Mutations in a minibinder designed against the acyl-coenzyme A thioesterase THEM4

The starting design is a 66-residue minibinder that lays its first strand alongside a strand of the target, THEM4 from a Pseudomonadota bacterium. All structures are computed rather than measured, and every effect on binding is a prediction drawn from those models.

Target sequence: MPVSTESCTACYPVNDHALCLPGSYQNPWSLNLSFLSEKDGVVSTQFKGHAGLQGYEGILHGGVIAALFDTAMANCLFYHGVEAVTGDLRVRFVKPVSCTDTLEIRTWVVSSCPPLYHLKSEMVVAGSTKARAKARFMQRRVMS

Starting design: SLYSKEERERMLKEMKKSYEKLKKRAKKRGIEPLFVVLITSKGHRVIVKEGEDPEKVMKEFFKKYD

Here is the predicted structure of the unmutated complex.
């Protein structure tokens, strides 16, 4: 939990690294995600949680879950040369997620009608779906 | 330069490590690697796609902010 209302520094392990420094808003929080191609056009990534991301005692904060979905979707599009902004994001919280779990986030494009992209994503822990998301993204530009 | 020499070295090391980890995970699972993304403390995004050289990609990224 944050120790100060003005200094909200998140501890964020990324690929065996901790990016949290106490008392410093200069603590660069770098997110380093790697994506794999699954079957049927599904793109997956993993995220290892930690106690700093809890909302209710020991449970991964719903806002973090939403941010992870948004990030995974945006980066899937970015990989395909599409820079887009979130138009809407709808999250269904199916089961609680421990804030220390290793999560798998599975993302796929439902439809592509530029500048509009519909995406879906699922958050899975140990084979159990914990949350689902749907989103509409609006393309800002095609990146070279 | 927006990124100090020390930052550039750290970020390159992290990207190389993540890229090799991606390839190992993909091979172990028998699926295709796609990319690694690093989102910096300054909010910039850099991506290394499968088949690209992480060192070359990161050099070009840093050059944009010299």
């Amino acid at each position: 939990m944050p120790v100060s209302t003005e200094s909200c520094t998140a501890c964020y392990p990324v690929n065996d690294h901790a990016l949290c420094l106490p008392g410093s808003y200069q603590n660069p929080w770098s997110l380093n995600l790697s994506f794999l191609s699954e079957k049927d056009g599904v793109v997956s990534t993993q995220f290892k949680g930690h106690a700093g991301l809890q909302g209710y005692e020991g449970i991964l904060h719903g806002g973090v879950i939403a941010a992870l979905f948004d990030t995974a979707m945006a980066n899937c599009l970015f990989y395909h040369g599409v820079e887009a902004v979130t138009g809407d994001l709808r999250v269904r919280f199916v089961k609680p997620v421990s804030c220390t779990d290793t999560l798998e986030i599975r993302t796929w494009v439902v439809s592509s009608c530029p500048p509009l992209y519909h995406l879906k994503s699922e958050m899975v822990v140990a084979g159990s779906t914990k949350a689902r998301a749907k989103a509409r993204f609006m393309q800002r530009r095609v990146m070279s | 330069s927006l990124y100090s020499k020390e930052e550039r070295e750290r970020m390159l090391k992290e990207m190389k490590k993540s890229y090799e980890k991606l390839k190992k995970r993909a091979k172990k699972r028998g699926i295709e690697p796609l990319f690694v993304v690093l989102i910096t403390s300054k909010g910039h995004r850099v991506i290394v796609k499968e088949g690209e050289d992480p060192e070359k990609v990161m050099k070009e990224f840093f050059k944009k902010y010299d």

Backbone hydrogen bonds join the binder's first strand to target Leu31, Leu33 and Phe35. On one side, the binder's first helix lies over target Asn32, Ser34 and Leu36. On the other, side chains from its first and second strands meet a target helix bearing Asn75, Phe78 and Tyr79. Below, residues belong to the binder unless marked as the target's, and each mutant is made from, and compared with, the best design so far.

Lys21→Glu + Val36→Asn leaves predicted binding about the same. Helix position 21 has no steady contact with either side chain. On the first strand, Asn36 still rests against target Ser34 and adds a hydrogen bond to it, but Val37 and Arg45 lose some packing, which may offset the gain. The starting design is kept.

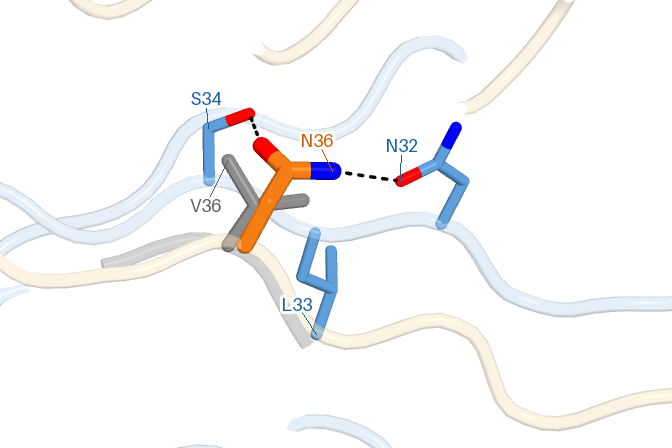
Val36→Asn beside target Asn32, Leu33 and Ser34, with the old side chain gray, the new one orange and target residues blue. The close-ups each come from a single predicted structure, whose polar contacts are dashed; the text goes by what most predictions agree on, which may be fewer bonds.

Ile31→Arg is neither a better nor a poorer predicted binder. Arginine preserves this loop residue's contact with target Leu36 and adds a salt bridge to target Glu38. Exposed charge pairs compete with water, which may explain the lack of benefit, and Ile31 stays.

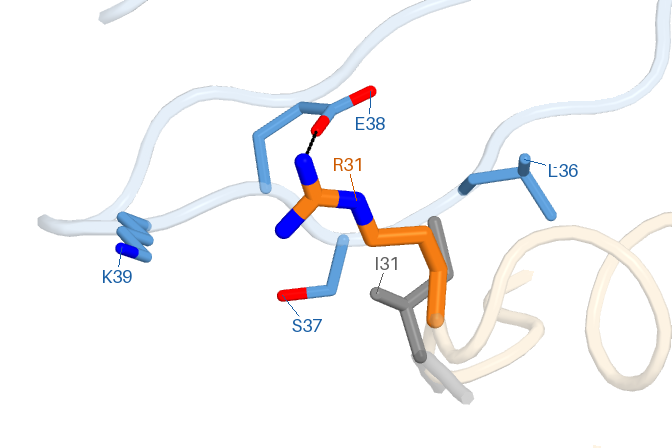
Ile31→Arg with target Leu36, Ser37 and Glu38.

Pro33→Lys gives a far better predicted binder. Proline, at the start of the first strand, only grazes target Phe35 and Leu36, whereas lysine lies against target Ser37 and pairs with its backbone. Backbone bonds from Glu32 and Leu34 disappear, while Phe35 reaches target Val43 and Glu50 hydrogen-bonds to target Tyr79. Proline has no amide hydrogen to donate, so replacing it plausibly lets the strand pair more comfortably. This mutant becomes the best design so far.

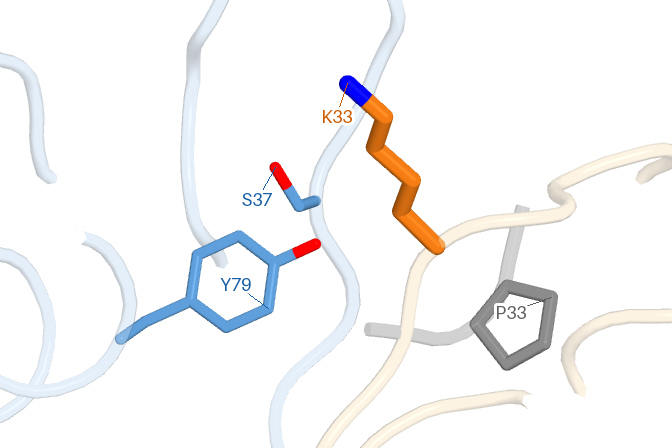
Pro33→Lys with target Ser37 and Tyr79, the old binder laid onto the new pose.

With Arg29→Met + Arg45→His, the design is a poorer predicted binder. Met29, on the helix, still touches target Leu36 but gives up the salt bridge to target Glu38. His45, on the second strand, stays against target Phe78 but loses arginine's salt bridge to target Asp16 and hydrogen bond to target Asn75. Either loss could be responsible, and neither mutation is kept.

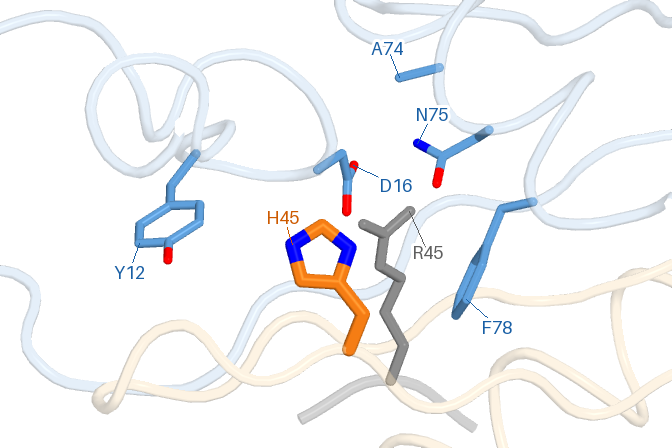
Arg45→His with target Asp16, Asn75 and Phe78.

Leu34→Tyr + Ser41→Pro makes a better predicted binder. Both original residues only skim the target. Tyr34, on the first strand, settles against target Leu36, and Pro41, in the loop after that strand, meets target Trp29 and Ser30. Added ring surface at both ends of the strand probably helps, although the two effects cannot be separated here. Both mutations are carried forward.

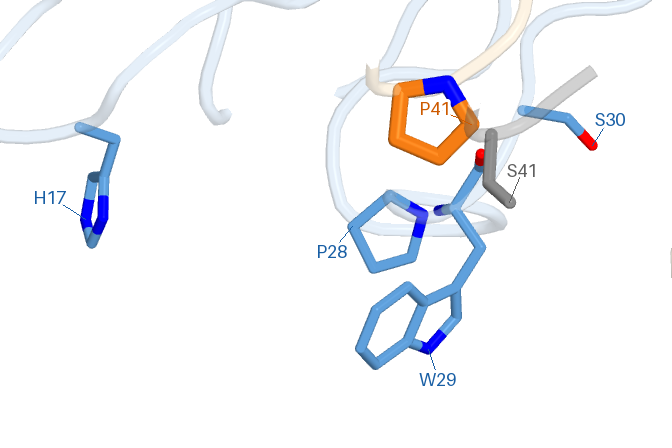
Ser41→Pro with target Pro28, Trp29 and Ser30.

Ser18→Ala + Arg45→Lys is also a better predicted binder. Alanine gives up the serine's hydrogen bond to target Asn32, and Glu14, one helical turn away, takes over that partner. Lys45 reproduces arginine's hydrogen bond to target Asn75 and its contact with target Phe78. The gain might reflect a better-seated helix, but neither mutation is tested alone. Both join the best design so far.

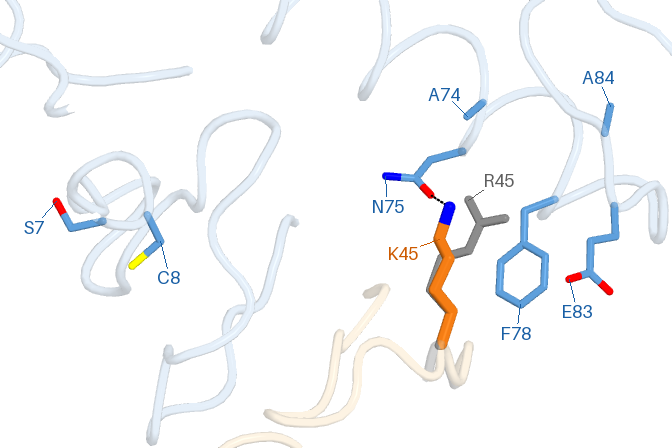
Arg45→Lys with target Ala74, Asn75 and Phe78.

Leu22→Thr + Val36→Ala is a much poorer predicted binder and is set aside. From the helix, Leu22 covers target Ser34, Phe35 and Leu36, whereas threonine offers only a hydrogen bond to target Ser34. Position 36 makes little contact before or after. The pose shifts, and Met11 and Glu14 lose their hold on target Ser30 and Asn32, suggesting that the smaller side chains no longer support the helix in place.

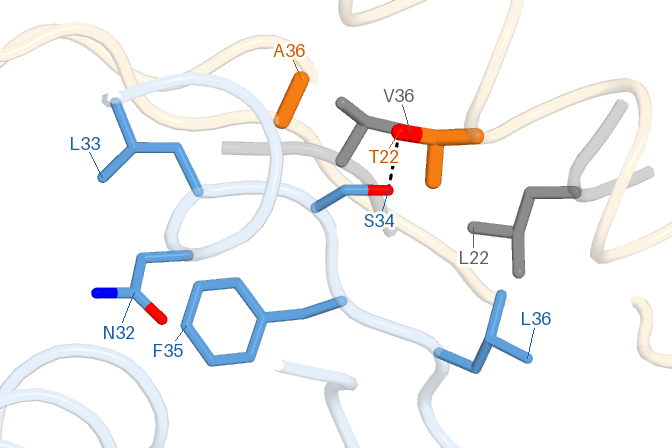
Leu22→Thr and Val36→Ala along target Asn32 to Leu36.

Leu22→Tyr + Phe35→Tyr likewise yields a far poorer predicted binder. Tyr22 retains only target Phe35 among the leucine's partners. Tyr35 hydrogen-bonds to the backbone of target Asn75, and its own backbone pairing moves from target Phe35 to target Leu36. The binder shifts, again breaking the Met11 and Glu14 contacts. Either added bulk or the new hydroxyl groups may be at fault, and both mutations are dropped.

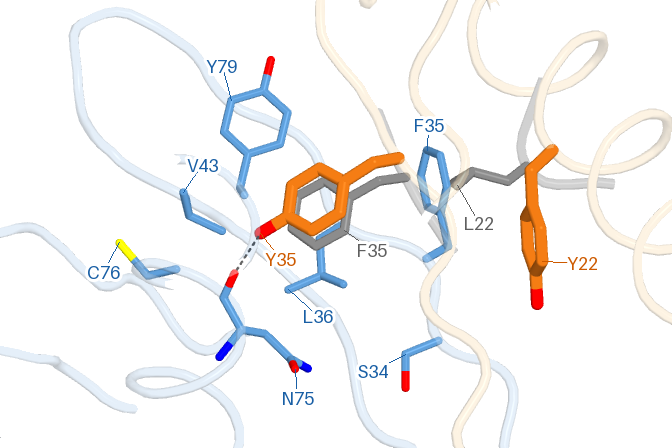
Phe35→Tyr and Leu22→Tyr with target Phe35, Leu36, Val43, Asn75 and Tyr79.

Phe35→Trp + Lys49→Pro produces a poorer predicted binder. Tryptophan keeps the phenylalanine's contacts with target Phe35, Val43, Asn75 and Tyr79, and hydrogen-bonds to that asparagine, while Lys45 loses its own bond there. Pro49, on the second strand, forfeits lysine's packing and hydrogen bond with target Tyr79. The pose moves, perhaps through crowding or the lost anchor, and the pair is not retained.

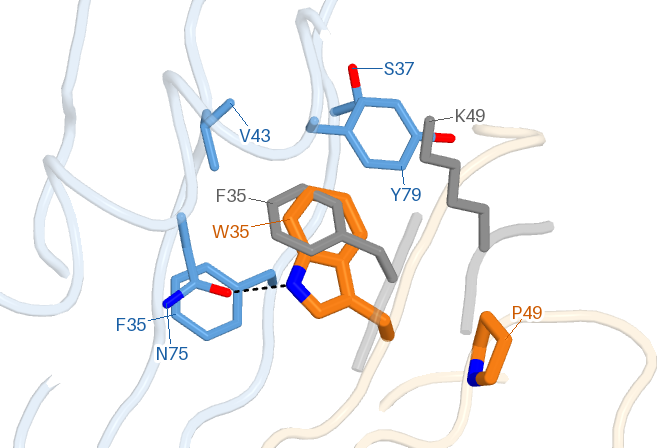
Phe35→Trp and Lys49→Pro with target Phe35, Val43, Asn75 and Tyr79.

Arg10→Glu + Tyr34→Phe is a markedly poorer predicted binder and is discarded. Helix position 10 still touches target Trp29, and position 34 still touches target Leu36. Glu14 loses its hydrogen bond to target Ser30, possibly because a second acid now sits one turn away, but the contacts do not explain so large a drop.

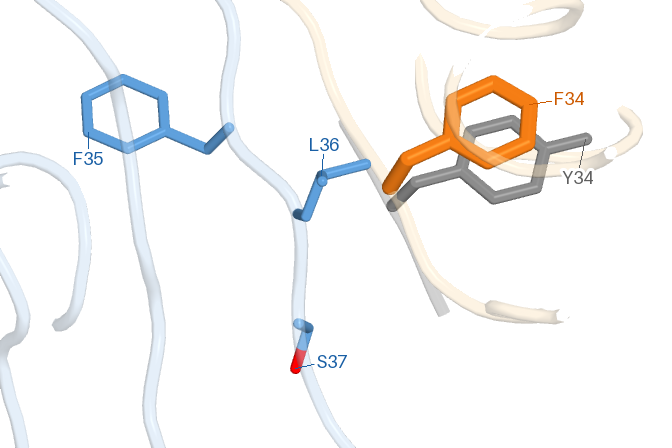
Tyr34→Phe with target Phe35, Leu36 and Ser37.

The Leu22→Thr + Lys45→Thr mutant is a far poorer predicted binder. Thr22 touches and hydrogen-bonds to target Ser34 but leaves target Phe35 and Leu36. Thr45 remains against target Phe78 without bonding to target Asn75. Both replacements appear too short to cover what their predecessors did, and neither is adopted.

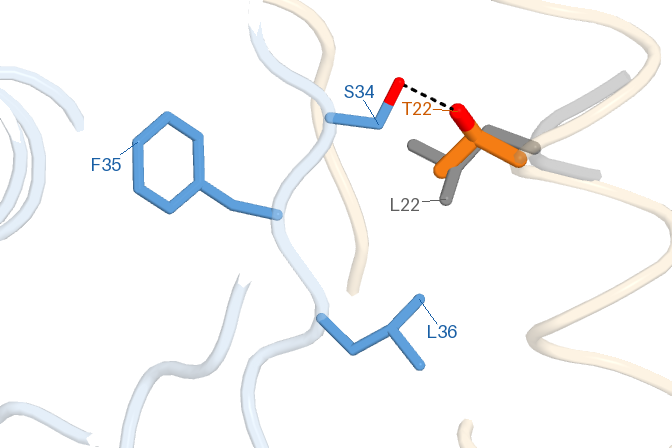
Leu22→Thr with target Ser34, Phe35 and Leu36.

Val37→Phe alone makes a far poorer predicted binder. Valine pairs with the backbone of target Leu33 and tucks its side chain against target Phe35 and Asn75. The mutant cannot be placed on the target with confidence, so its contacts are unknown. A ring is probably too large for this central strand position, and Val37 stays.

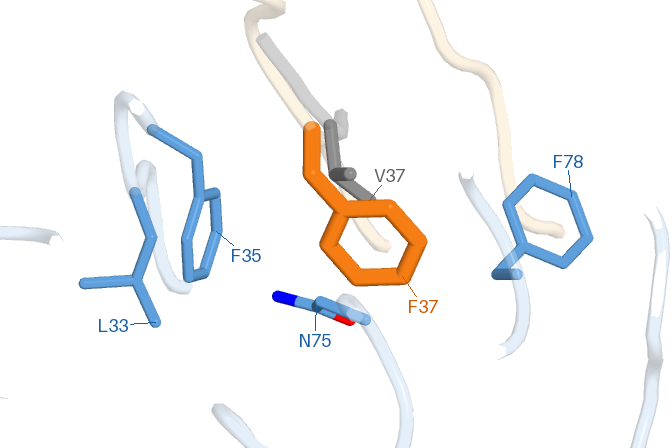
Val37→Phe with target Leu33, Phe35, Asn75 and Phe78.

Ile31→Val leaves the design an equally good predicted binder. Valine touches target Leu36 as isoleucine does, and Glu14 and Lys33 gain a little packing. Together with the arginine mutant, this suggests a tolerant loop position. The best design so far is unchanged.

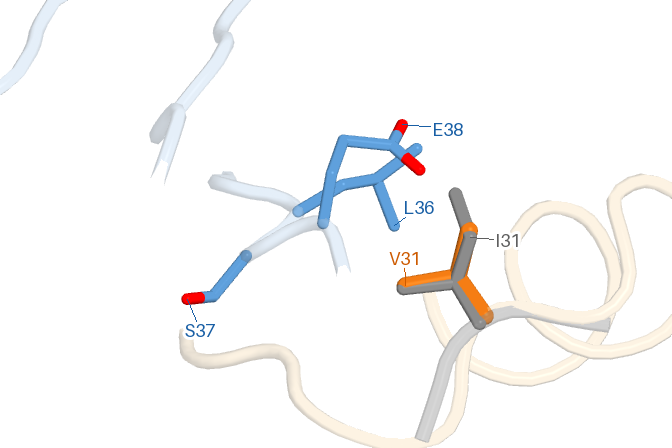
Ile31→Val with target Leu36, Ser37 and Glu38.

Lys49→Glu results in a poorer predicted binder. Glutamate still lies against target Tyr79 but loses the hydrogen bond to its backbone, and neighboring Glu50 loses its bond to the same tyrosine. A carboxylate cannot donate to a backbone carbonyl as lysine can, which probably contributes. Lys49 is retained.

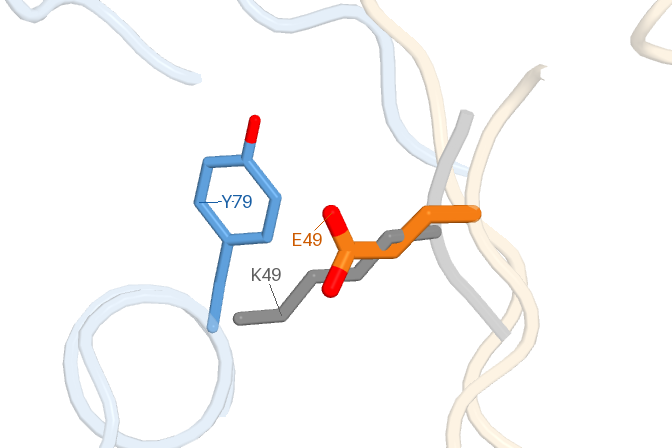
Lys49→Glu with target Tyr79.

Val36→Asn + Val46→Ala is a poorer predicted binder, and is not kept. Asn36 turns a marginal contact into hydrogen bonds with target Asn32 and Ser34, while Ala46, on the second strand, loses a faint touch on target Phe78. The helix contacts of Met11, Glu14 and Leu22 are disturbed. The earlier Asn36 mutant was neutral, so the cost may lie with Ala46 or with the changed background.

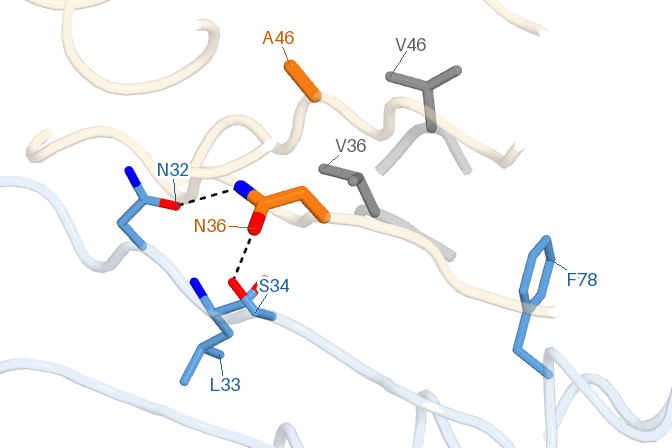
Val36→Asn and Val46→Ala with target Asn32, Ser34 and Phe78.

Pro41→Gly gives a poorer predicted binder. Proline nestles against target Pro28, Trp29 and Ser30, whereas glycine offers just a backbone hydrogen bond to target Trp29. Glu14 also loses its bond to target Asn32. The ring's surface and rigidity seem worth more than the new bond, and Pro41 stays.

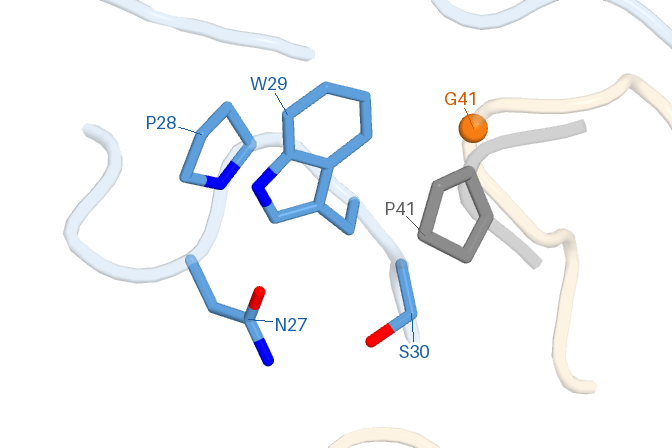
Pro41→Gly with target Pro28, Trp29 and Ser30.

With Glu14→Tyr + Val48→Leu, the design is a much poorer predicted binder. Tyr14 meets target Tyr25 instead of hydrogen-bonding to target Ser30 and Asn32, while second-strand position 48 has no steady contact either way. Met11 and Leu38 leave target Ser30, and Ile39 unpairs from target Leu31. The tyrosine is the likelier cause, though it is not isolated, and both mutations are dropped.

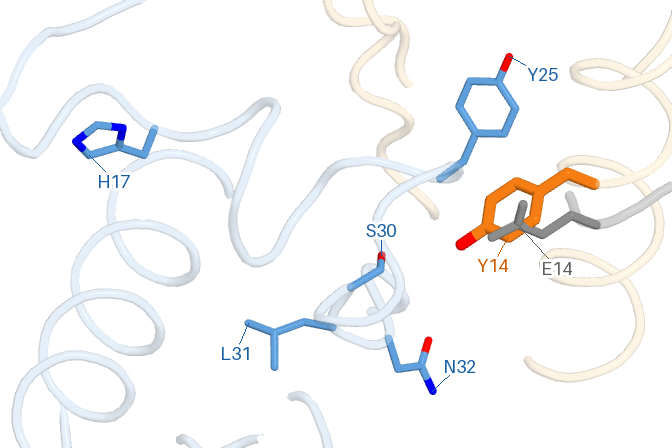
Glu14→Tyr with target Tyr25, Ser30, Leu31 and Asn32.

Thr40→Ile + Lys49→Arg is a far poorer predicted binder and is also dropped. Arginine preserves lysine's interactions with target Tyr79. Ile40, at the end of the first strand, loses threonine's slight contact with target Ser30, and Met11 and Glu14 detach from target Ser30 and Asn32. That location points tentatively to the isoleucine.

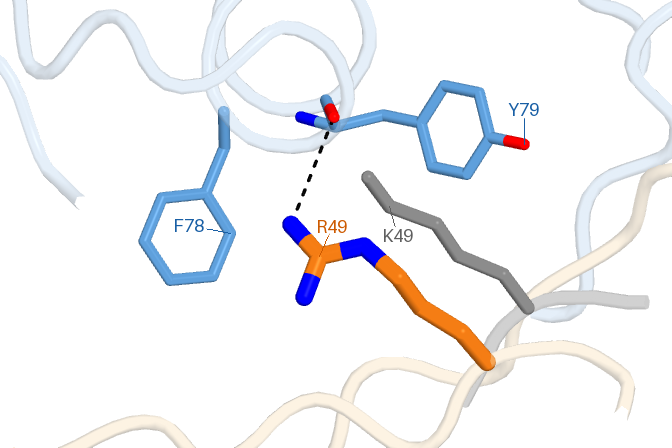
Lys49→Arg with target Phe78 and Tyr79.

Leu22→Phe makes a much poorer predicted binder and is not adopted. Phenylalanine touches target Ser34, Phe35 and Leu36 just as leucine does, yet Met11 and Glu14 lose their contacts farther along the helix. The larger ring may lever the helix away. Since both threonine mutants and the tyrosine mutant also fare badly, this position appears to favor leucine's size and shape.

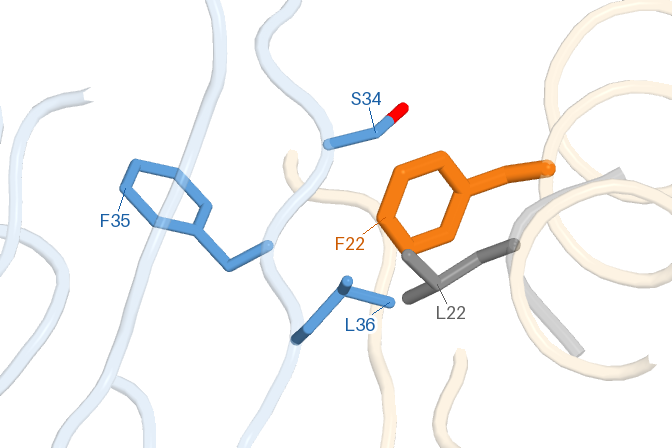
Leu22→Phe with target Ser34, Phe35 and Leu36.

The best design overall carries Ser18→Ala + Pro33→Lys + Leu34→Tyr + Ser41→Pro + Arg45→Lys. It is a far better predicted binder than the starting design, and its interface is modelled with confidence.

Final design: SLYSKEERERMLKEMKKAYEKLKKRAKKRGIEKYFVVLITPKGHKVIVKEGEDPEKVMKEFFKKYD

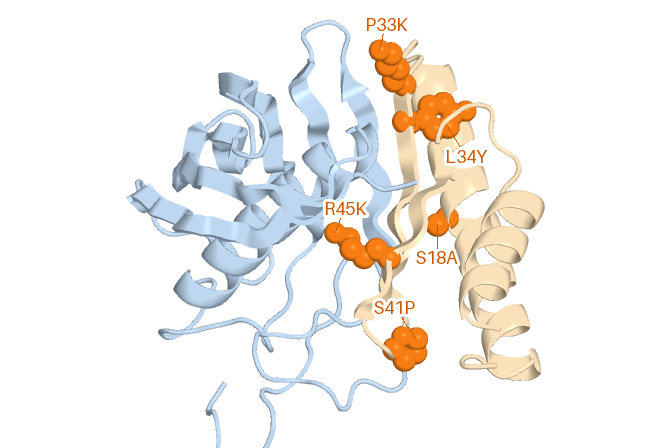
The whole final complex, with the target pale blue, the binder pale orange and side chains that differ from the start as orange spheres.

The predictions favor a binder that extends the target's sheet, with positions 33, 35, 37 and 39 pairing to the backbones of target Ser37, Phe35, Leu33 and Leu31. Replacing proline at position 33 brings the largest predicted gain. Beneath this strand, the models favor a compact valine at 37 and, less certainly, phenylalanine at 35 against target Phe35, Val43, Asn75 and Tyr79. Proline at 41 suits the target's Pro28 to Ser30 loop, and Tyr34 accompanies an improvement beside target Leu36.

On the helix, the predictions favor leucine at 22 over target Ser34 to Leu36, and glutamate at 14 bonding to target Ser30 and Asn32, a link weakened in many of the poorer mutants. On the second strand, they favor long hydrogen-bond donors, with Lys45 reaching target Asn75 and Lys49 reaching target Tyr79. Position 31 accepts several side chains that can touch target Leu36. The changes to avoid are aromatic rings at 22 or 37, glycine at 41, an acid at 49 and, on the evidence of paired mutations, shorter side chains at 22 or 45. An added hydrogen bond or salt bridge does not by itself make a better predicted binder, especially where it comes at the expense of packing.